Q: The target is a fluoroacetyl-CoA-specific thioesterase-like domain-containing protein from Actinomycetota.

Target sequence: MSVRTGLRATVDITVTEDDTAVALGSGDVAVLATPRLLAVMEAATVEAVRGALDASRTTVGTRVQVEHLQATAVGRTVAVTAELTSVDGRLMRFAVVAQDHETRRLVATGEITRVAVDRRRFLARL

Starting nanobody, numbered sequentially: EVQVVESGGGLVQPGGSLRLSCAASGFTFSFSNVVIGWYRQAPGNQHERVAIISVSGAAFYPDSVKGRFTISRDNAKNTGYLQMNSLKSEDTAVYYCATIGPDFEKGPQEYWGQGTQVTVSS

Backbone model:
Amino acid sequence: MSVRTGLRATVDITVTEDDTAVALGSGDVAVLATPRLLAVMEAATVEAVRGALDASRTTVGTRVQVEHLQATAVGRTVAVTAELTSVDGRLMRFAVVAQDHETRRLVATGEITRVAVDRRRFLARL
Amino acid sequence: EVQVVESGGGLVQPGGSLRLSCAASGFTFSFSNVVIGWYRQAPGNQHERVAIISVSGAAFYPDSVKGRFTISRDNAKNTGYLQMNSLKSEDTAVYYCATIGPDFEKGPQEYWGQGTQVTVSS
């Protein structure tokens, strides 16, 4: 399998108390924290390209541009989809969207850039 | 008051094209901070999202329209567009523009237009 545009994955999150802004320290309200949503968005980008890279390679995130437009209460499920839209050498750009699983209301949208790297070499240079 | 007005709908033959426009006004912040979505509803169905464009310009499409529909925006004109090519009879629906902004004061942050009818028929 090779890296190509159109690779896509969806990851769901059901919001718990531990996923809230107050719990993560990123705000003072008990709604889905933006950093937690971003982590799920990155997980979706990783899943979208799973198996498309050689075992010696991995990806690391380098740029995030995301609008978090709707608050999500504890107990709601958000479906997060990432799609690879651009490949430029080692750079991969993903369109990301998050929506409430039941109502389909838009929760967030944006773009994440990841870079393919050699796993051993990347870690050796830390 | 935020107003959203769609235009550009009409009757077209299968294989034809239409370009929808979404004119928005009345925001208390720059239109460039607004996410734009296009939705459609055929009789008896729920709304289906057919395109979303983020603030950064990233666009999303469901498989039913991917490759045929293109969303774009012109922030200087406070306008979004949906270019619909290779239209099929199953694309017949009322098309709505929705704008989603970062104003969290009350209720949903979505503003919808009245819709514009698209009919694809021989």
């Amino acid at each position: 399998m090779s890296v190509r545009t159109g690779l896509r994955a969806t990851v769901d999150i059901t919001v718990t108390e531990d996923d809230t802004a107050v719990a993560l320290g990123s705000g003072d309200v008990a709604v889905l924290a933006t950093p937690r949503l971003l982590a799920v968005m990155e997980a979706a980008t990783v899943e979208a390209v799973r198996g498309a890279l050689d075992a010696s390679r991995t990806t690391v995130g380098t740029r995030v541009q995301v609008e978090h437009l709707q608050a999500t209460a504890v107990g709601r499920t958000v479906a997060v989809t990432a799609e690879l839209t651009s490949v430029d050498g080692r750079l991969m750009r993903f369109a990301v969207v998050a929506q409430d699983h039941e109502t389909r209301r838009l929760v967030a949208t944006g773009e994440i850039t990841r870079v393919a790297v050699d796993r051993r070499r990347f870690l050796a240079r830390l | 008051e935020v107003q959203v007005v769609e235009s550009g709908g009409g009757l077209v033959q299968p294989g034809g094209s239409l370009r929808l426009s979404c004119a928005a006004s009345g925001f208390t912040f720059s239109f460039s901070n607004v996410v734009i979505g296009w939705y459609r509803q055929a009789p008896g169905n729920q709304h289906e999202r057919v395109a979303i464009i983020s603030v950064s310009g990233a666009a999303f499409y469901p498989d039913s329209v991917k490759g045929r529909f293109t969303i774009s925006r012109d922030n200087a004109k406070n306008t979004g567009y949906l270019q619909m090519n290779s239209l099929k009879s199953e694309d017949t629906a009322v098309y709505y523009c929705a704008t989603i902004g970062p104003d969290f004061e009350k209720g949903p942050q979505e503003y919808w237009g009245q819709g514009t009818q698209v009919t694809v028929s021989s």

A: All structures and outcomes here are computed from models of the interface, not measured.

Q: The binder's Ala58, in CDR2, rests against target Ala95. What is the expected affinity change for Ala58→Leu?

A: A decrease. No reliable binding pose emerges, perhaps because leucine needs more room than this spot offers.

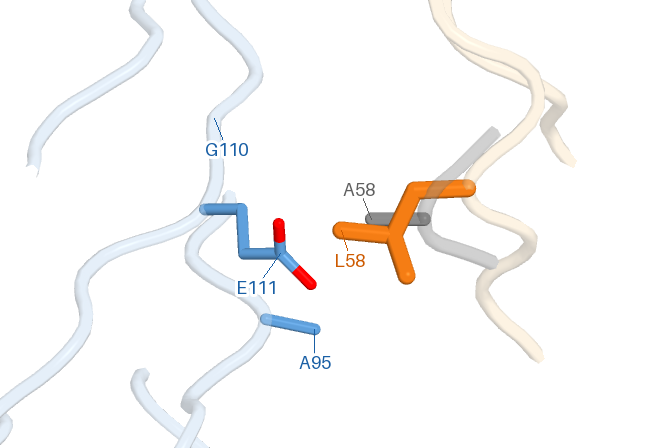
Ala58→Leu, with the old side chain gray, the new one orange, and target Ala95, Gly110 and Glu111 blue. Dashes in these pictures mark polar contacts in a single prediction; the text counts only contacts that most of the models share.

Q: Ser54 in CDR2 touches target Thr109. Does Ser54→Leu weaken or strengthen the binder's grip?

A: It greatly weakens the predicted grip. The nanobody cannot be placed with confidence, suggesting that only a small residue fits against this strand.

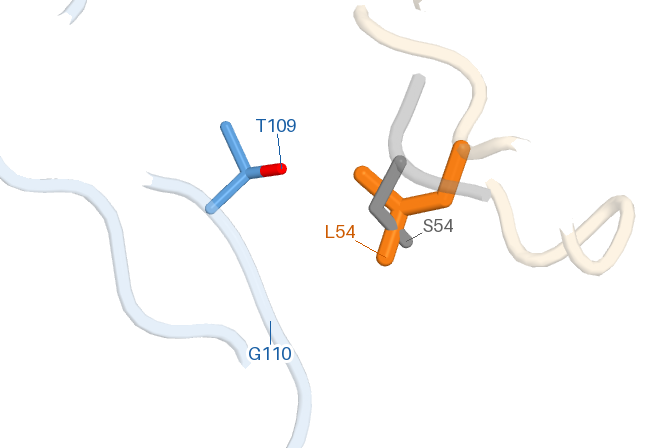
Ser54→Leu beside target Thr109 and Gly110.

Q: Phe60 in CDR2 lies against target Val97. Does Phe60→Trp gain or lose affinity compared with the template, the best design so far?

A: Neither; predicted affinity is conserved. Tryptophan also meets Val97, and its larger ring finds no new partner.

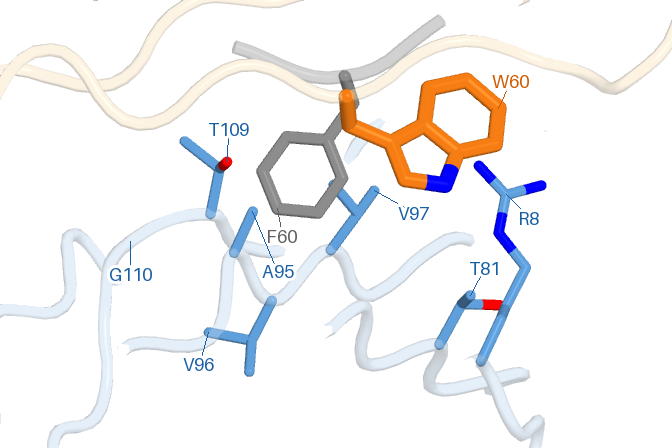
Phe60→Trp among target residues including Thr81, Ala95 and Val97.

Q: Pro108 in CDR3 has no consistent target contact. What affinity change is expected for Pro108→Asp?

A: None to speak of. Aspartate only grazes target Arg105, apparently forming no useful charge pair, while binder Ile100 picks up target Leu106.

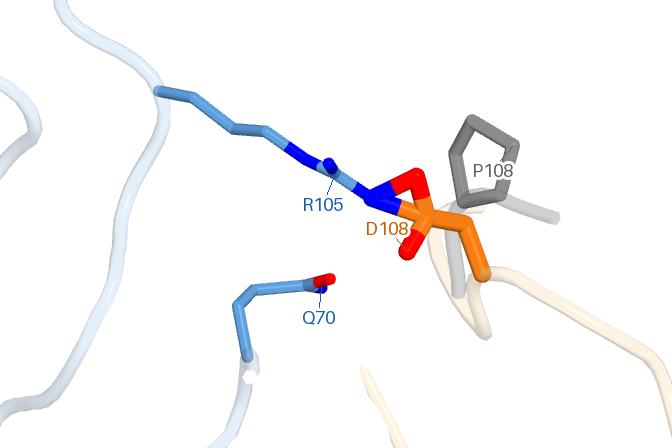
Pro108→Asp near target Gln70 and Arg105.

Q: Back at binder Ala58, which touches target Ala95, does Ala58→Trp loosen or tighten the grip?

A: It loosens the modelled grip and leaves the pose uncertain. As with leucine, crowding is the likely cause.

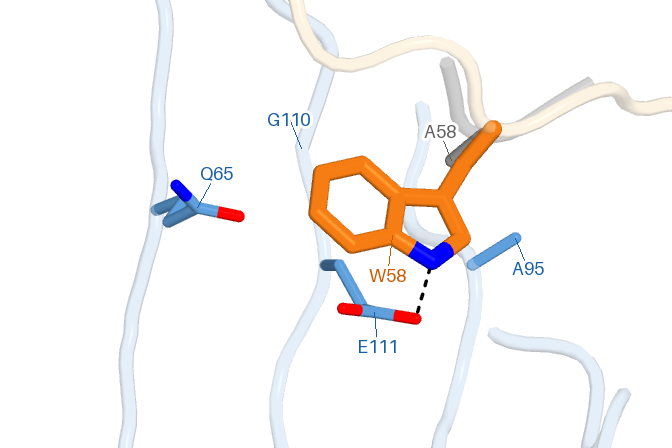
Ala58→Trp with target Gln65, Ala95, Gly110 and Glu111.

Q: Tyr61 in CDR2 hydrogen-bonds through its backbone to target Arg8. Does the Tyr61→Ile variant gain or lose affinity?

A: Neither, by prediction, so the template stays. Isoleucine lacks that bond and just brushes target Glu83, suggesting the bond is dispensable here.

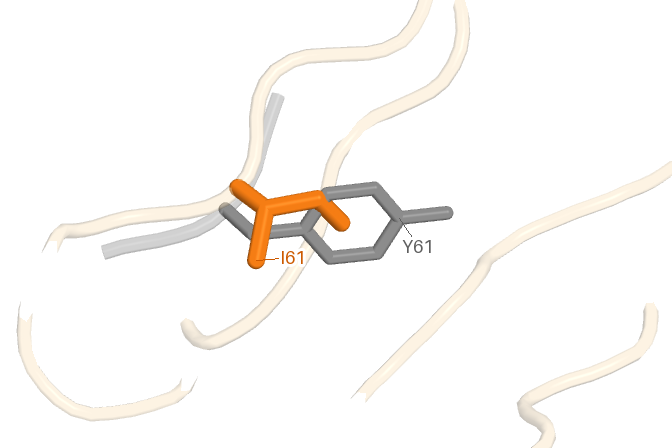
Tyr61→Ile, with no target residue close enough to draw.

Q: Phe104 in CDR3 leans on target Leu69. How is affinity expected to respond to Phe104→Met?

A: It increases, and this variant becomes the template. Methionine has no lasting target contact, but binder Asp103 gains a backbone-to-backbone hydrogen bond with target Leu69, which binder Ile100 releases. Binder Glu110 trades its hydrogen bond to target Gln70 for a salt bridge with target Arg105. Removing the ring may let the loop settle better.

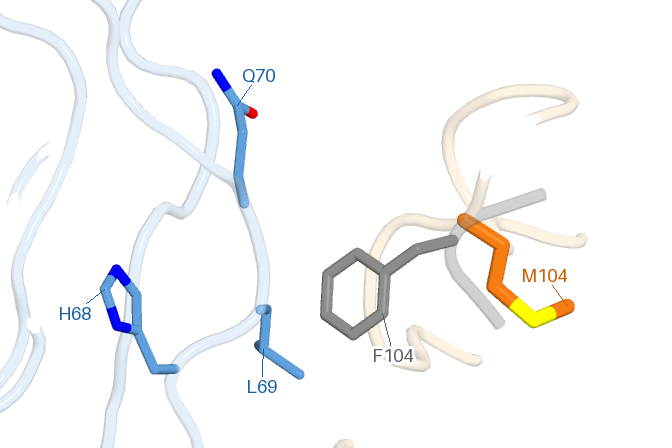
Phe104→Met near target His68, Leu69 and Gln70.

Q: Val55 in CDR2 touches target Glu67 and makes a backbone hydrogen bond to it. Does Val55→Tyr weaken or strengthen the hold?

A: It sharply weakens the predicted hold. No convincing complex forms, possibly because the long aromatic side chain cannot fit where valine does.

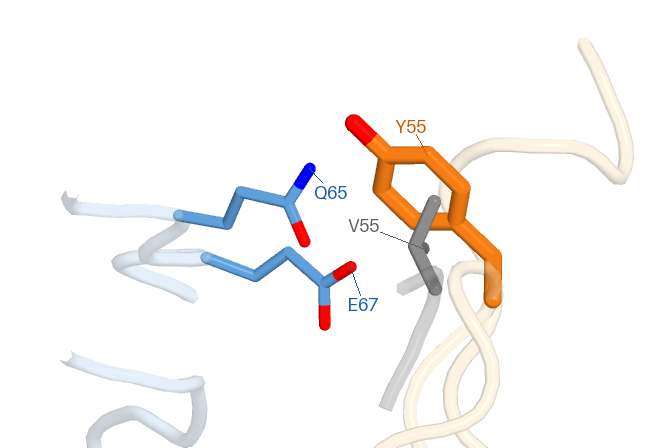
Val55→Tyr beside target Gln65 and Glu67.

Q: Val35 in CDR1 nestles among target Glu67, Leu69 and Thr109. Does Val35→Asn gain or lose affinity against the template?

A: It loses a great deal of computed affinity, and the pose is unresolved. Burying a polar amide without suitable hydrogen-bond partners is probably costly.

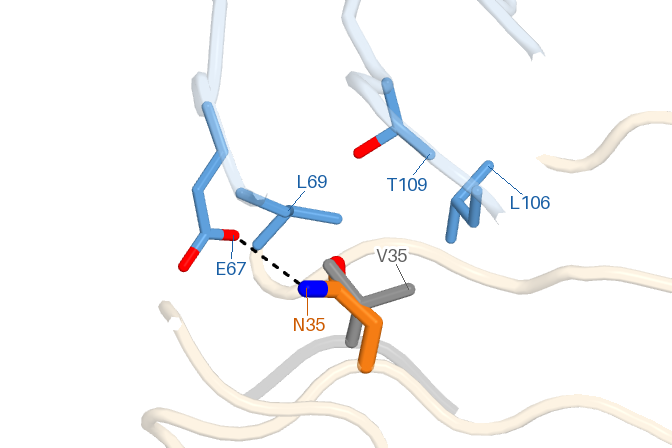
Val35→Asn with target Glu67, Leu69, Leu106 and Thr109.

Q: In this template, binder Tyr61 only skims target Arg8 and Glu83. What is the expected affinity change for Tyr61→Asp?

A: A decrease. The backbone hydrogen-bonds to Arg8, but the new carboxylate sits near Glu83, and repulsion may outweigh that bond.

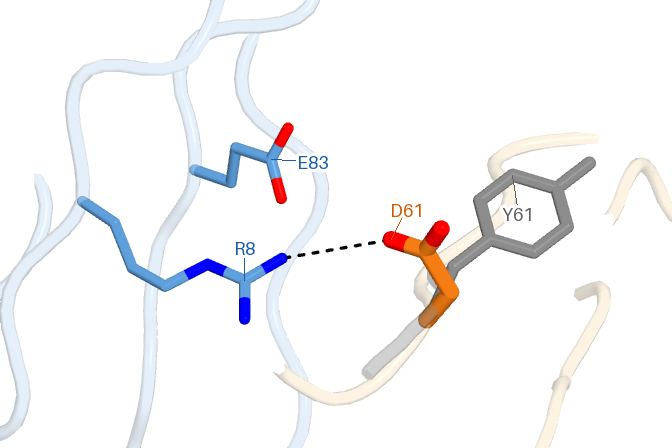
Tyr61→Asp near target Arg8 and Glu83.

Q: Binder Phe60 now contacts target Thr81, Glu83 and Val97. Does Phe60→Trp weaken or strengthen this template's grip?

A: It weakens the predicted grip. Tryptophan keeps only Val97. Binder Asp103 loses its bond to target Leu69, and binder Pro108 leaves target Arg105. New contacts, from binder Ile100 and Pro108 to Leu69 and from binder Arg49 to target Leu106, apparently fail to compensate. A change that is neutral in one template can be costly in another.

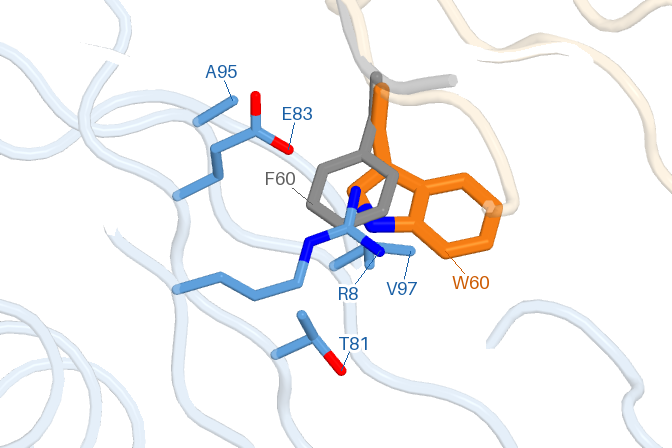
Phe60→Trp among target residues including Thr81, Glu83 and Val97.

Q: Binder Ser54 still sits against target Thr109. Is affinity gained or lost with Ser54→Arg?

A: A large loss is predicted, with no trustworthy pose. Leucine and arginine differ in chemistry but both outsize serine, which points to limited space.

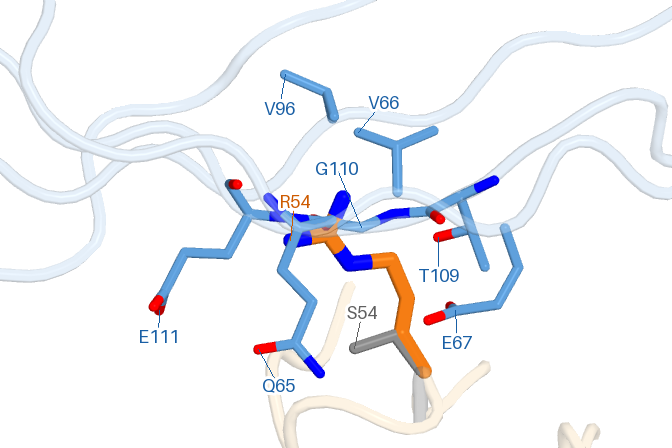
Ser54→Arg laid onto the template's pose, near target residues including Glu67, Thr109 and Glu111.

Q: Ser56 in CDR2 touches target Gln65. What should Ser56→Leu do to affinity?

A: A steep decrease is expected. The binder's placement becomes doubtful, perhaps because a bulky, oily side chain suits this polar spot poorly.

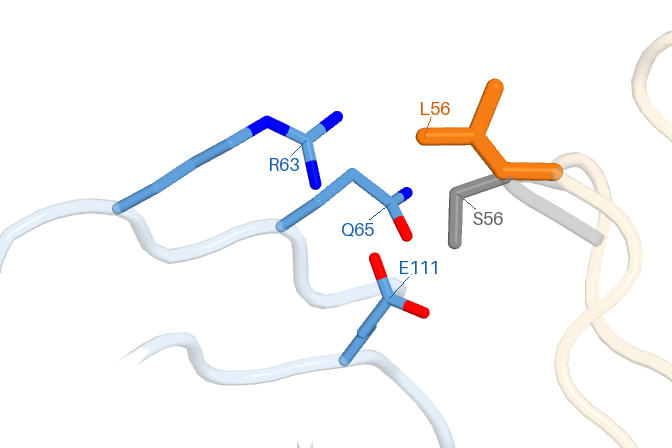
Ser56→Leu beside target Arg63, Gln65 and Glu111.

Q: With binder Phe60 lying on target Thr81, Glu83 and Val97, does Phe60→Tyr loosen or tighten the hold?

A: It loosens the modelled hold considerably. Tyrosine touches target Arg8, Thr81 and Val97 and hydrogen-bonds to Arg8. Binder Ile100 regains target Leu69, but binder Asp103 and Pro108 lose their links to target Leu69 and Arg105. These contacts do not explain so large a drop.

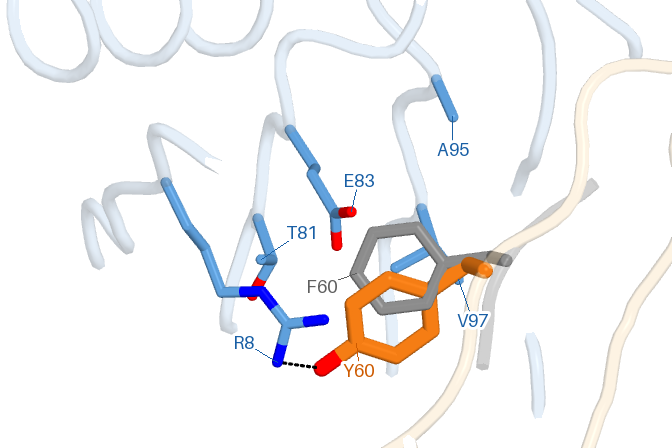
Phe60→Tyr among target residues including Arg8, Thr81 and Val97.

Q: From those same Phe60 contacts, does Phe60→Met gain or lose affinity?

A: It gains predicted affinity and joins Met104 in the template. Methionine reaches target Thr81, Ala82, Ala95, Val96 and Val97. Binder Ser54 adds target Gly110, and binder Ile100 and Pro108 meet target Leu69, although the same Asp103 and Pro108 links disappear as with tyrosine. A flexible chain probably follows these strands better than a rigid ring.

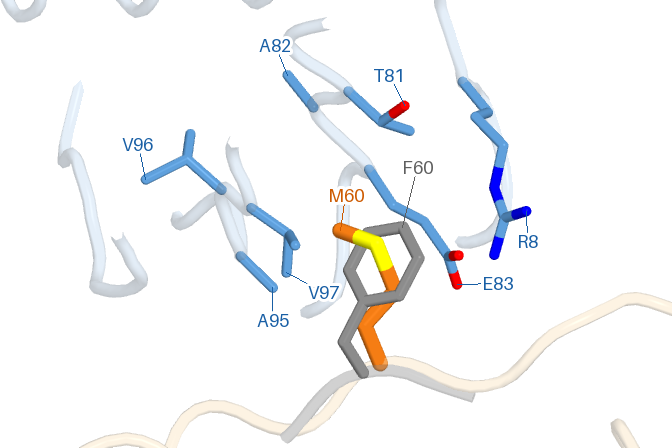
Phe60→Met among target residues including Thr81, Ala82, Ala95, Val96 and Val97.

Q: Binder Val35 still meets target Glu67, Leu69 and Thr109. What affinity change is expected for Val35→Asn in this template?

A: A large decrease. Again there is no dependable pose, consistent with a need for nonpolar packing here.

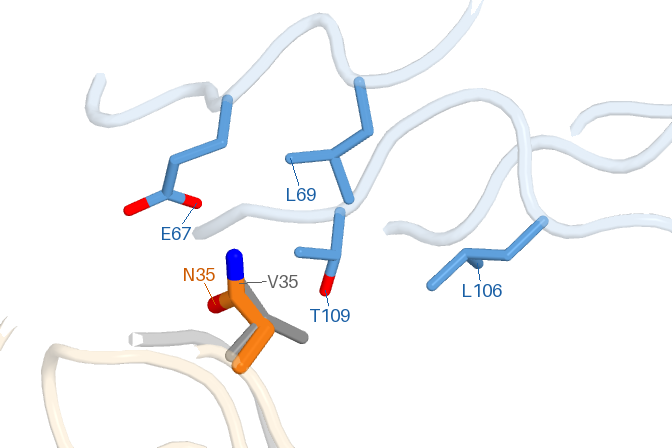
Val35→Asn beside target Glu67, Leu69, Leu106 and Thr109.

Q: Binder Tyr61 once more has its backbone bond to target Arg8. Does Tyr61→Trp weaken or strengthen the grip?

A: It weakens the computed grip. The bond persists, so the contacts offer no explanation.

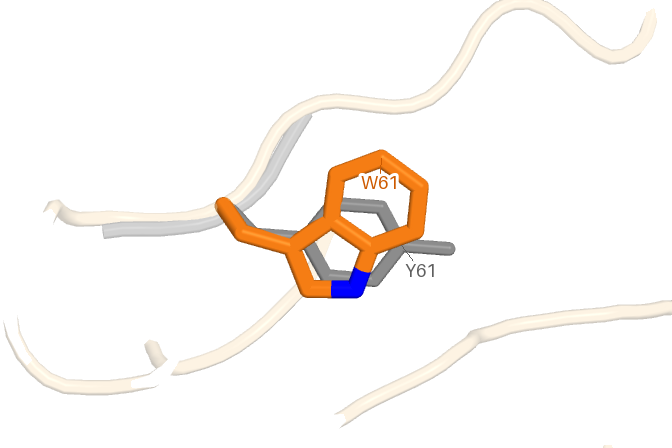
Tyr61→Trp, with no target residue near enough to appear.

Q: Ile100 in CDR3 touches target Leu69. Does Ile100→Trp gain or lose affinity relative to the template?

A: It gains predicted affinity and is carried forward. Tryptophan spans target Leu69 and Leu106, probably covering this hydrophobic patch more fully.

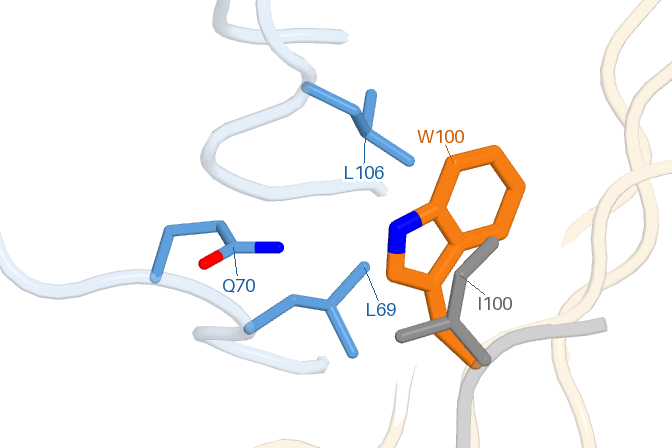
Ile100→Trp with target Leu69, Gln70 and Leu106.

Q: Which design is best overall?

A: The Phe60→Met/Ile100→Trp/Phe104→Met variant, which has a confidently modelled interface and is predicted to bind far better than the start.

Its sequence: EVQVVESGGGLVQPGGSLRLSCAASGFTFSFSNVVIGWYRQAPGNQHERVAIISVSGAAMYPDSVKGRFTISRDNAKNTGYLQMNSLKSEDTAVYYCATWGPDMEKGPQEYWGQGTQVTVSS

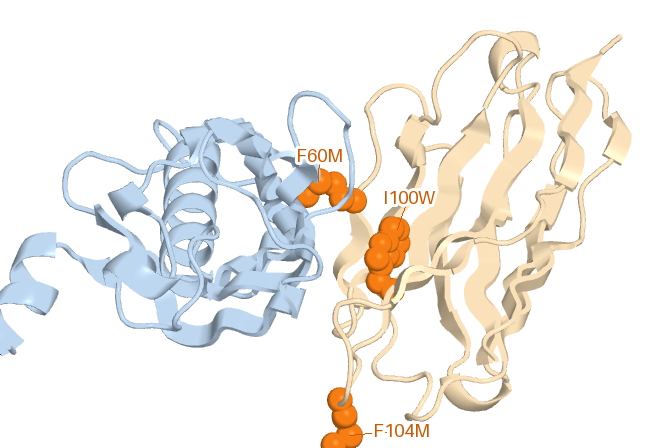
The whole final complex, with the target pale blue, the binder pale orange and the side chains that differ from the start as orange spheres.

Q: What does this target want from a binder?

A: The predictions favor nonpolar side chains sized to the surface: binder Val35 among target Glu67, Leu69 and Thr109, flexible Met60 on the target strands around Thr81 and Val97, and broad Trp100 across target Leu69 and Leu106. Binder Met104 seems to help indirectly, through CDR3.

Polar contacts accompany this packing, though no variant tests them directly. Binder Asp63, Lys66 and Glu110 form salt bridges with target Arg8, Glu83 and Arg105, respectively.

The predictions also favor keeping the binder's Ser54, Val55, Ser56 and Ala58 compact. They argue against bulk along that stretch, asparagine at 35, tyrosine or tryptophan at 60, and aspartate or tryptophan at 61.